# Reviewing substitutions in a minibinder for Sphingomonas peptidase S24

The target is peptidase S24 from Sphingomonas, possibly a single domain of it: MGIFHRFRVPAPVSPADARSRLDDLASRDKDASLASLSRMLRRRDGYLATFVRDGAPERLERKDRDLLAAYFRVDPFEFGEARDADAAA

The starting design is an 89-residue minibinder: NSSSEEEEEIMEIFEMMLEILEKKYDKIDKKIEKVEKALKKDKPENEEEKEYLKEYLAYLKEQESNVLDKMIEVFKEMDKFEKEVAKDQ

Structure prediction before any mutation:
């Protein structure tokens, strides 16, 4: 179908990759922590820590991903594009 | 202390601004979903309508991005204010 259209199709971001990416960005940011970012999302302080360490929730909500992406100036897709849900929609 | 009371009121204003922006984001995101569905599911009846919907979609995506940027700006202003309050202690 088109699986070798460009020879190297960018892999979708998995939930585990999204957790690792967020953890890396937060640890490198001098002003942010997972707790402060959780408050930015208007959630409990432990929300993002639980996501990063325990995988709960398995996927961040779109609004959360969009806000984190805006904060770090990266593509929201890096925080766990809901590929299965987006692909099915 | 009346200074502490003023600081609390300012923080409440920031929270209200964020709530308004979040509601605005949600409304725009729902409109984007509706327009994307219209372009995908029921091919527009004529080329003029299709082009209008594409232009409207681009406008909505830009507005959503602007709202996200404003939310980040408010979060940063809140952080700056809190740090200034801490220095004045």
């Amino acid at each position: 179908m088109g699986i070798f259209h460009r020879f190297r199709v960018p892999a979708p971001v998995s939930p585990a990759d999204a957790r690792s990416r967020l953890d890396d960005l937060a640890s490198r940011d001098k002003d942010a922590s997972l707790a402060s970012l959780s408050r930015m999302l208007r959630r409990r302080d432990g929300y993002l820590a639980t996501f990063v360490r325990d995988g709960a929730p398995e996927r961040l909500e779109r609004k959360d991903r969009d806000l984190l992406a805006a904060y770090f100036r990266v593509d929201p897709f890096e925080f766990g594009e809901a590929r299965d849900a987006d692909a099915a929609a | 202390n009346s200074s502490s009371e003023e600081e609390e009121e300012i923080m409440e204003i920031f929270e209200m601004m964020l709530e308004i922006l979040e509601k605005k984001y949600d409304k725009i995101d729902k409109k984007i979903e509706k327009v994307e569905k219209a372009l995908k599911k029921d091919k527009p009846e004529n080329e003029e309508e299709k082009e209008y919907l594409k232009e409207y979609l681009a406008y909505l995506k830009e507005q959503e991005s602007n709202v996200l940027d404003k939310m980040i700006e408010v979060f940063k202003e809140m952080d700056k204010f809190e740090k200034e309050v801490a220095k004045d202690q």

The target site combines a nonpolar helical patch (Met40, Leu67, Ala70 and Tyr71) with charged residues, including Asp31, Arg42, Lys63 and Asp66. The binder's first helix makes mostly polar contacts, while its second lays Leu68, Met71, Ile72 and Phe75 against the patch. All structures and binding changes here are computed, not measured. Each round modifies the current lead, initially the starting design, and is compared with it.

## Round 1: Met71→Pro

In the Met71→Pro variant, predicted recognition of the target is poorer, so the starting design stays. Proline still touches the target's Leu67, as methionine does, but it lacks a backbone hydrogen-bond donor and probably strains the second helix. Elsewhere, the binder's Glu15 loses its salt bridge to the target's Arg42, and the new contacts that form do not compensate.

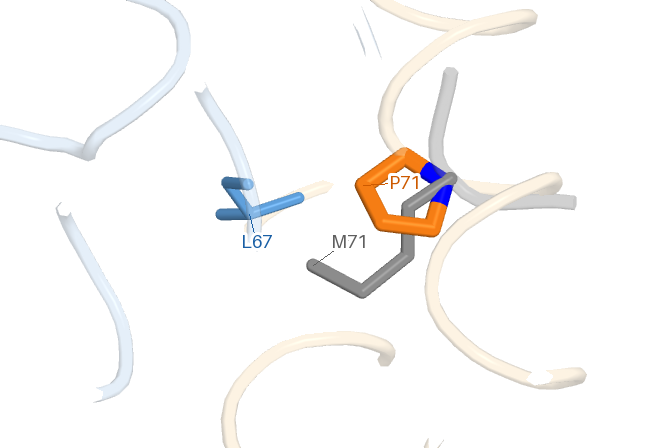
Met71→Pro beside the target's Leu67, with the old side chain gray, the new one orange and target residues blue. Each close-up shows one of several predicted models, with close polar atoms joined by dashes; only those that persist from model to model count as bonds in the text.

## Round 2: Glu15→Gln

Glu15→Gln yields a binder predicted to grip the target about as firmly as the current lead, and it is not kept. A first-helix salt bridge to the target's Arg42 becomes a hydrogen bond, suggesting that a neutral polar partner is sufficient here.

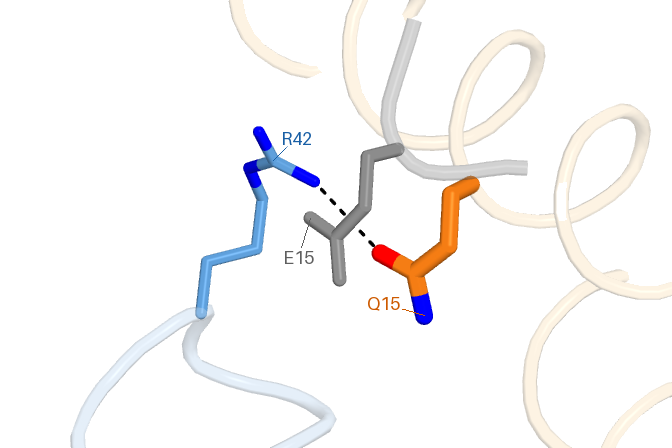
Glu15→Gln beside the target's Arg42.

## Round 3: Phe75→Leu

With Phe75→Leu present, the binder's hold is expected to loosen, and phenylalanine stays. Leucine preserves the second helix's contact with the target's Met40 and also reaches Arg42, so the contacts alone do not explain the loss. The broad aromatic ring may cover this surface better than a smaller, branched side chain.

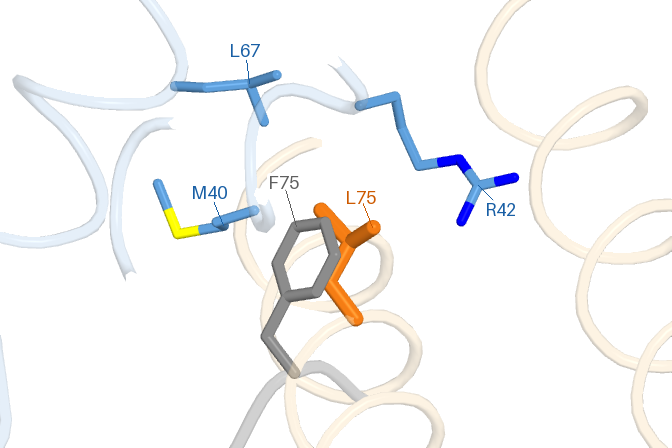
Phe75→Leu with the target's Met40, Arg42 and Leu67.

## Round 4: Glu36→Ala

Modelled binding with Glu36→Ala improves, making this the current lead. The first-helix glutamate has no consistent partner, whereas alanine rests against the target's Ala85. The binder's Ile32 also meets the target's Arg83, and its Lys61 both touches Ala85 and hydrogen-bonds to that residue's backbone. Removing a long, negative side chain plausibly lets the target's acidic C-terminal stretch settle closer.

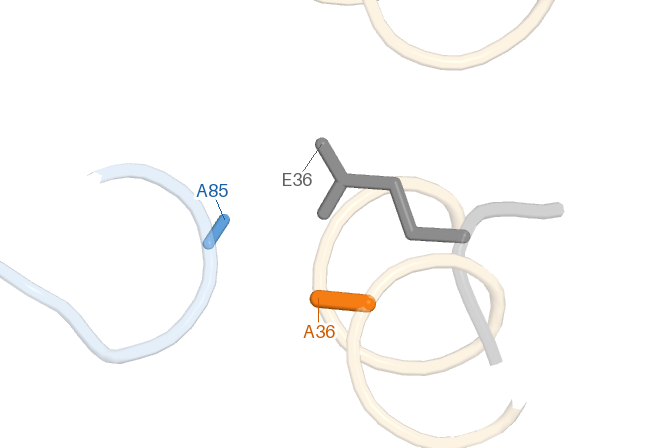
Glu36→Ala beside the target's Ala85.

## Round 5: Glu22→Ser and Asp79→Gln

In the variant with Glu22→Ser and Asp79→Gln, predicted recognition is better, and both substitutions enter the current lead. On the first helix, position 22 trades a salt bridge with the target's Arg42 for hydrogen bonds to Lys63, one involving backbone, while the binder's Glu19 pairs with Arg42. On the second, an aspartate that only grazes the target's Arg39 becomes a longer, neutral glutamine that hydrogen-bonds to Tyr71. The binder's Phe75 also gains contact with the target's Leu37. Neither substitution is tested alone, so the credit cannot be divided.

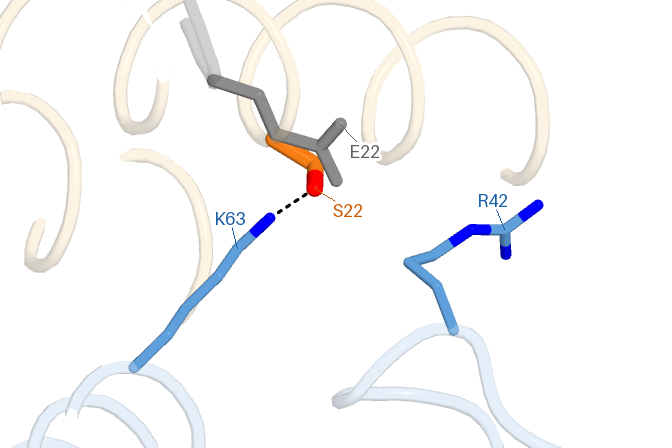
Glu22→Ser with the target's Arg42 and Lys63.

## Round 6: Asp29→Glu

Asp29→Glu gives a binder whose computed grip is about equal to that of the current lead, which stays. The first-helix aspartate forms salt bridges with the target's Arg62 and Arg83. The longer glutamate keeps only the Arg83 bridge and brings its charge near the target's negative Asp66, apparently at little cost.

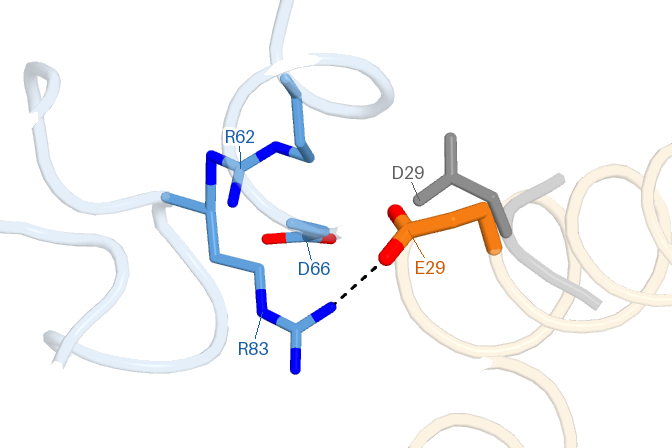
Asp29→Glu with the target's Arg62, Asp66 and Arg83.

## Round 7: Ile72→Glu

With Ile72→Glu in place, the predicted hold loosens sharply, and the substitution is dropped. From the second helix, isoleucine nestles against the target's Met40, Ala70 and Tyr71. Glutamate keeps the last two and adds a salt bridge to Arg73, but loses Met40. Stripping water from a carboxylate on this nonpolar patch probably costs far more than the bridge returns.

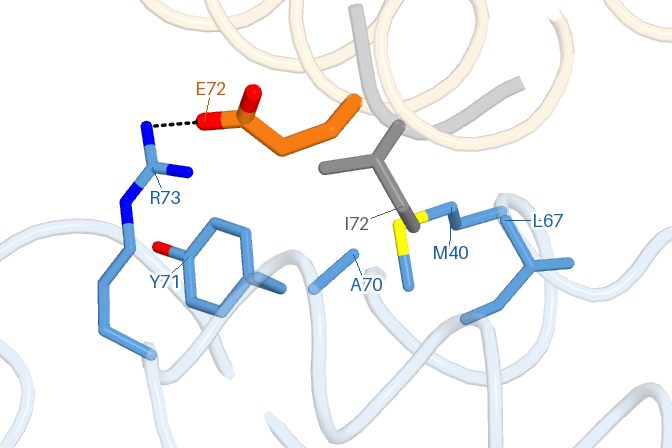
Ile72→Glu with the target's Met40, Leu67, Ala70, Tyr71 and Arg73.

## Round 8: Glu15→Asp and Asp29→Gln

Predicted binding with Glu15→Asp and Asp29→Gln holds about level, and neither is kept. Asp15 preserves the salt bridge to the target's Arg42 and adds a backbone hydrogen bond. Gln29 replaces bridges to the target's Arg62 and Arg83 with a hydrogen bond to Arg83. The charge at position 29 seems dispensable, although the two changes could offset each other.

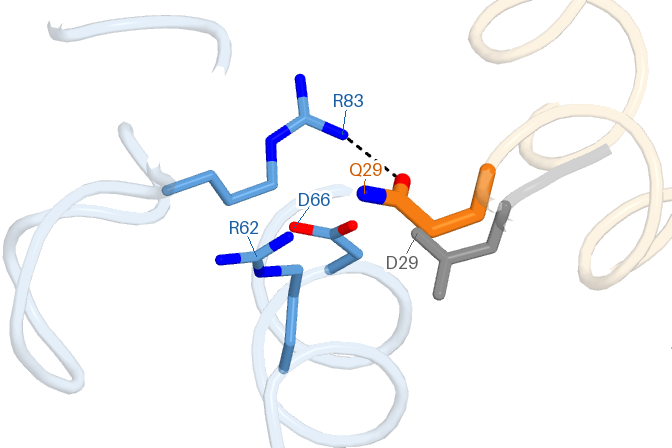
Asp29→Gln with the target's Arg62, Asp66 and Arg83.

## Round 9: Met71→Lys

In the Met71→Lys variant, modelled recognition is poorer, so methionine stays. Lysine's carbon chain still lies against the target's Leu67, but the binder's Ile72 shifts from the target's Met40 to Leu67, and its Ser22 loses a hydrogen bond to the target's Lys63. Lysine and proline both keep the Leu67 contact yet fare worse, suggesting that the position needs an uncharged side chain that also suits a helix.

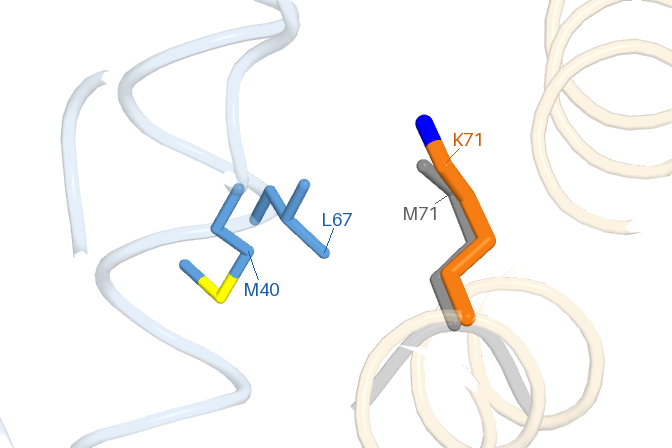
Met71→Lys with the target's Met40 and Leu67.

## Round 10: Phe75→Trp and Lys76→Trp

Phe75→Trp with Lys76→Trp yields a binder expected to grip less firmly than the current lead, and the pair is discarded. Phe75 by now touches the target's Ser36, Leu37, Met40 and Tyr71. Trp75 exchanges Leu37 for Ala32 and hydrogen-bonds to the Ser36 backbone. Trp76 keeps lysine's contact with the target's Tyr71 and adds Asp31. The binder's Ile72 again loses the target's Met40, so the extra bulk may disturb the central fit, though neither tryptophan can be blamed individually.

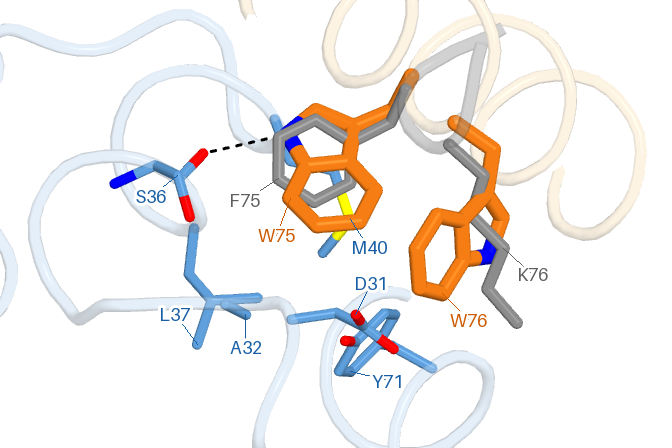
Phe75→Trp and Lys76→Trp with the target's Asp31, Ala32, Ser36, Leu37, Met40 and Tyr71.

## Round 11: Leu18→Met

With Leu18→Met present, the binder's hold is predicted to tighten, and this becomes the current lead. On the first helix, leucine only brushes the target's Arg42, while methionine lightly touches both Arg42 and Met40. The binder's Gln79 gains a hydrogen bond to the backbone of the target's Asp31, and its Glu19 loses the Arg42 salt bridge. Flexible methionine may fit the patch's edge better, but such faint contacts explain the gain only partly.

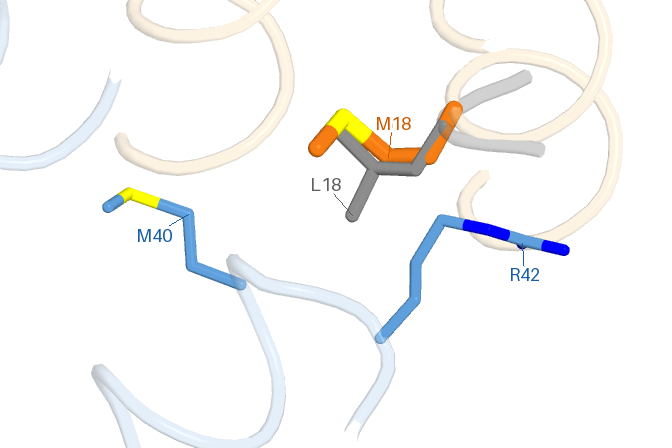
Leu18→Met with the target's Met40 and Arg42.

## Round 12: Glu19→Ser

Computed binding with Glu19→Ser holds about steady, and the current lead is unchanged. The first-helix glutamate leans on the target's Arg42, which the shorter serine scarcely reaches. That contact seems to contribute little.

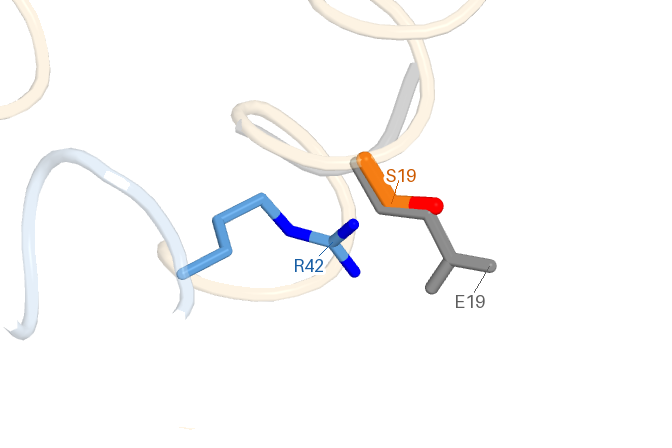
Glu19→Ser beside the target's Arg42.

## Round 13: Glu62→Lys

In the Glu62→Lys variant, predicted recognition is essentially intact, and the substitution is not adopted. Neither side chain at this second-helix position has a lasting contact with the target, which probably explains why reversing the charge matters so little.

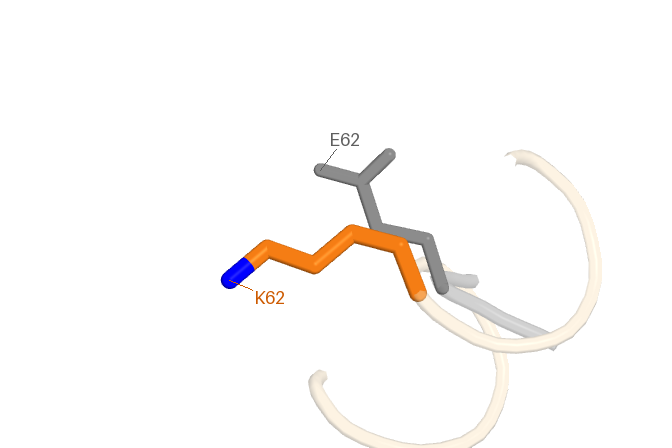
Glu62→Lys, with no target residue near enough to be drawn.

## Round 14: Glu19→Ser and Lys24→Met

Glu19→Ser with Lys24→Met yields a binder modelled to grip about as firmly as the current lead, so neither is carried forward. Ser19 again gives up most of the contact with the target's Arg42. Position 24, also on the first helix, finds no regular partner as lysine or methionine, leaving the new nonpolar side chain nothing on the target to cover.

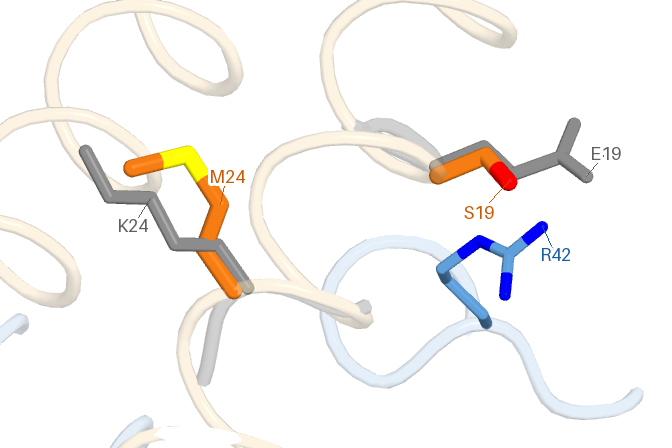
Glu19→Ser and Lys24→Met, with the target's Arg42.

## Round 15: Asp29→Glu

With Asp29→Glu, now alongside Met18, the hold is expected to stay much the same, and aspartate remains. As before, glutamate keeps the salt bridge to the target's Arg83, loses the one to Arg62 and approaches Asp66. The repeat supports the view that the Arg62 bridge is optional.

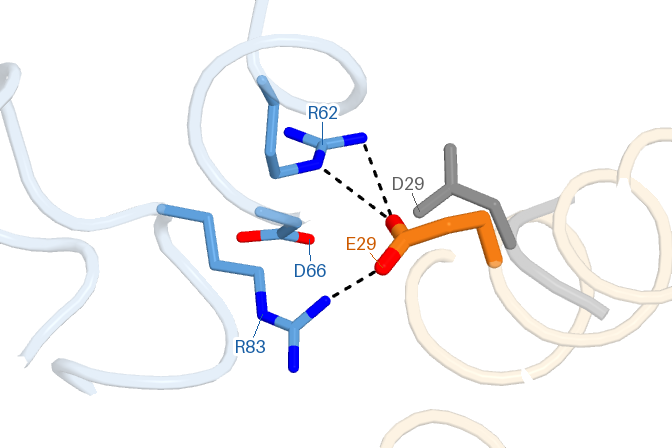
Asp29→Glu with the target's Arg62, Asp66 and Arg83.

## Round 16: Glu73→Gly

Predicted binding with Glu73→Gly holds roughly level, and the current lead stays. Neither residue engages the target consistently, although the binder's Met18 now sits more fully against the target's Met40. Glycine tends to destabilize helices, but no net penalty appears at this second-helix position.

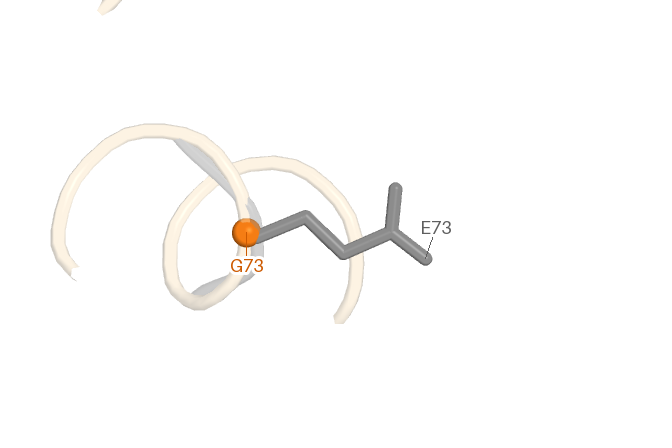
Glu73→Gly, with no target residue near enough to be drawn.

## Round 17: Glu64→Thr and Phe75→Leu

In the variant with Glu64→Thr and Phe75→Leu, predicted recognition is far poorer, and both are rejected. On the second helix, threonine removes an unfavorable approach to the target's Asp66 but also a salt bridge to Arg83. Leucine retains the target's Met40 and loses Ser36, Leu37 and Tyr71. The binder shifts position: its Asp29 and Ile32 release the target's Arg83, and its Ala36 moves from the target's Ala85 to Ala87. Phe75→Leu is harmful alone in round 3 and probably contributes, but the share due to threonine is unknown.

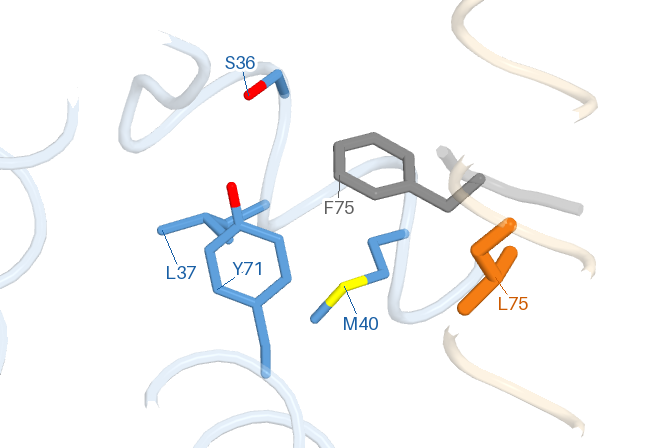
Phe75→Leu with the target's Ser36, Leu37, Met40 and Tyr71.

## The resulting design

The best design comes from round 11 and carries Leu18→Met, Glu22→Ser, Glu36→Ala and Asp79→Gln. It is predicted to bind far better than the start, with a confidently modelled interface.

Its sequence is: NSSSEEEEEIMEIFEMMMEILSKKYDKIDKKIEKVAKALKKDKPENEEEKEYLKEYLAYLKEQESNVLDKMIEVFKEMQKFEKEVAKDQ

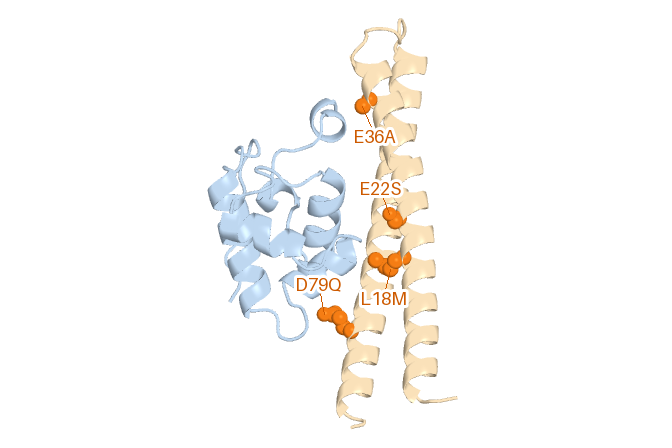
The final complex, with the target pale blue, the binder pale orange and side chains that differ from the start as orange spheres.

## What this target wants

The predictions favor a nonpolar second-helix face. The binder's Met71 covers the target's Leu67, its Ile72 meets the target's Met40, Ala70 and Tyr71, and its Phe75 spans the target's Ser36, Leu37, Met40 and Tyr71. The binder's Leu68 adjoins this core but is untested.

Around the core, they favor a small, uncharged residue at binder position 36, facing the target's Ala85, and methionine at 18, near the target's Met40 and Arg42. Neutral hydrogen-bonding residues at binder positions 22 and 79 are favored as a pair, reaching the target's Lys63 and the Asp31 backbone respectively. Binder positions 15, 19 and 29 tolerate the polar alternatives tried, and 24, 62 and 73 appear to matter little.

The predictions argue against charge at binder positions 71 and 72, proline at 71, leucine at 75 and paired tryptophans at 75 and 76. Above all, they favor preserving the nonpolar fit over trading it for another salt bridge.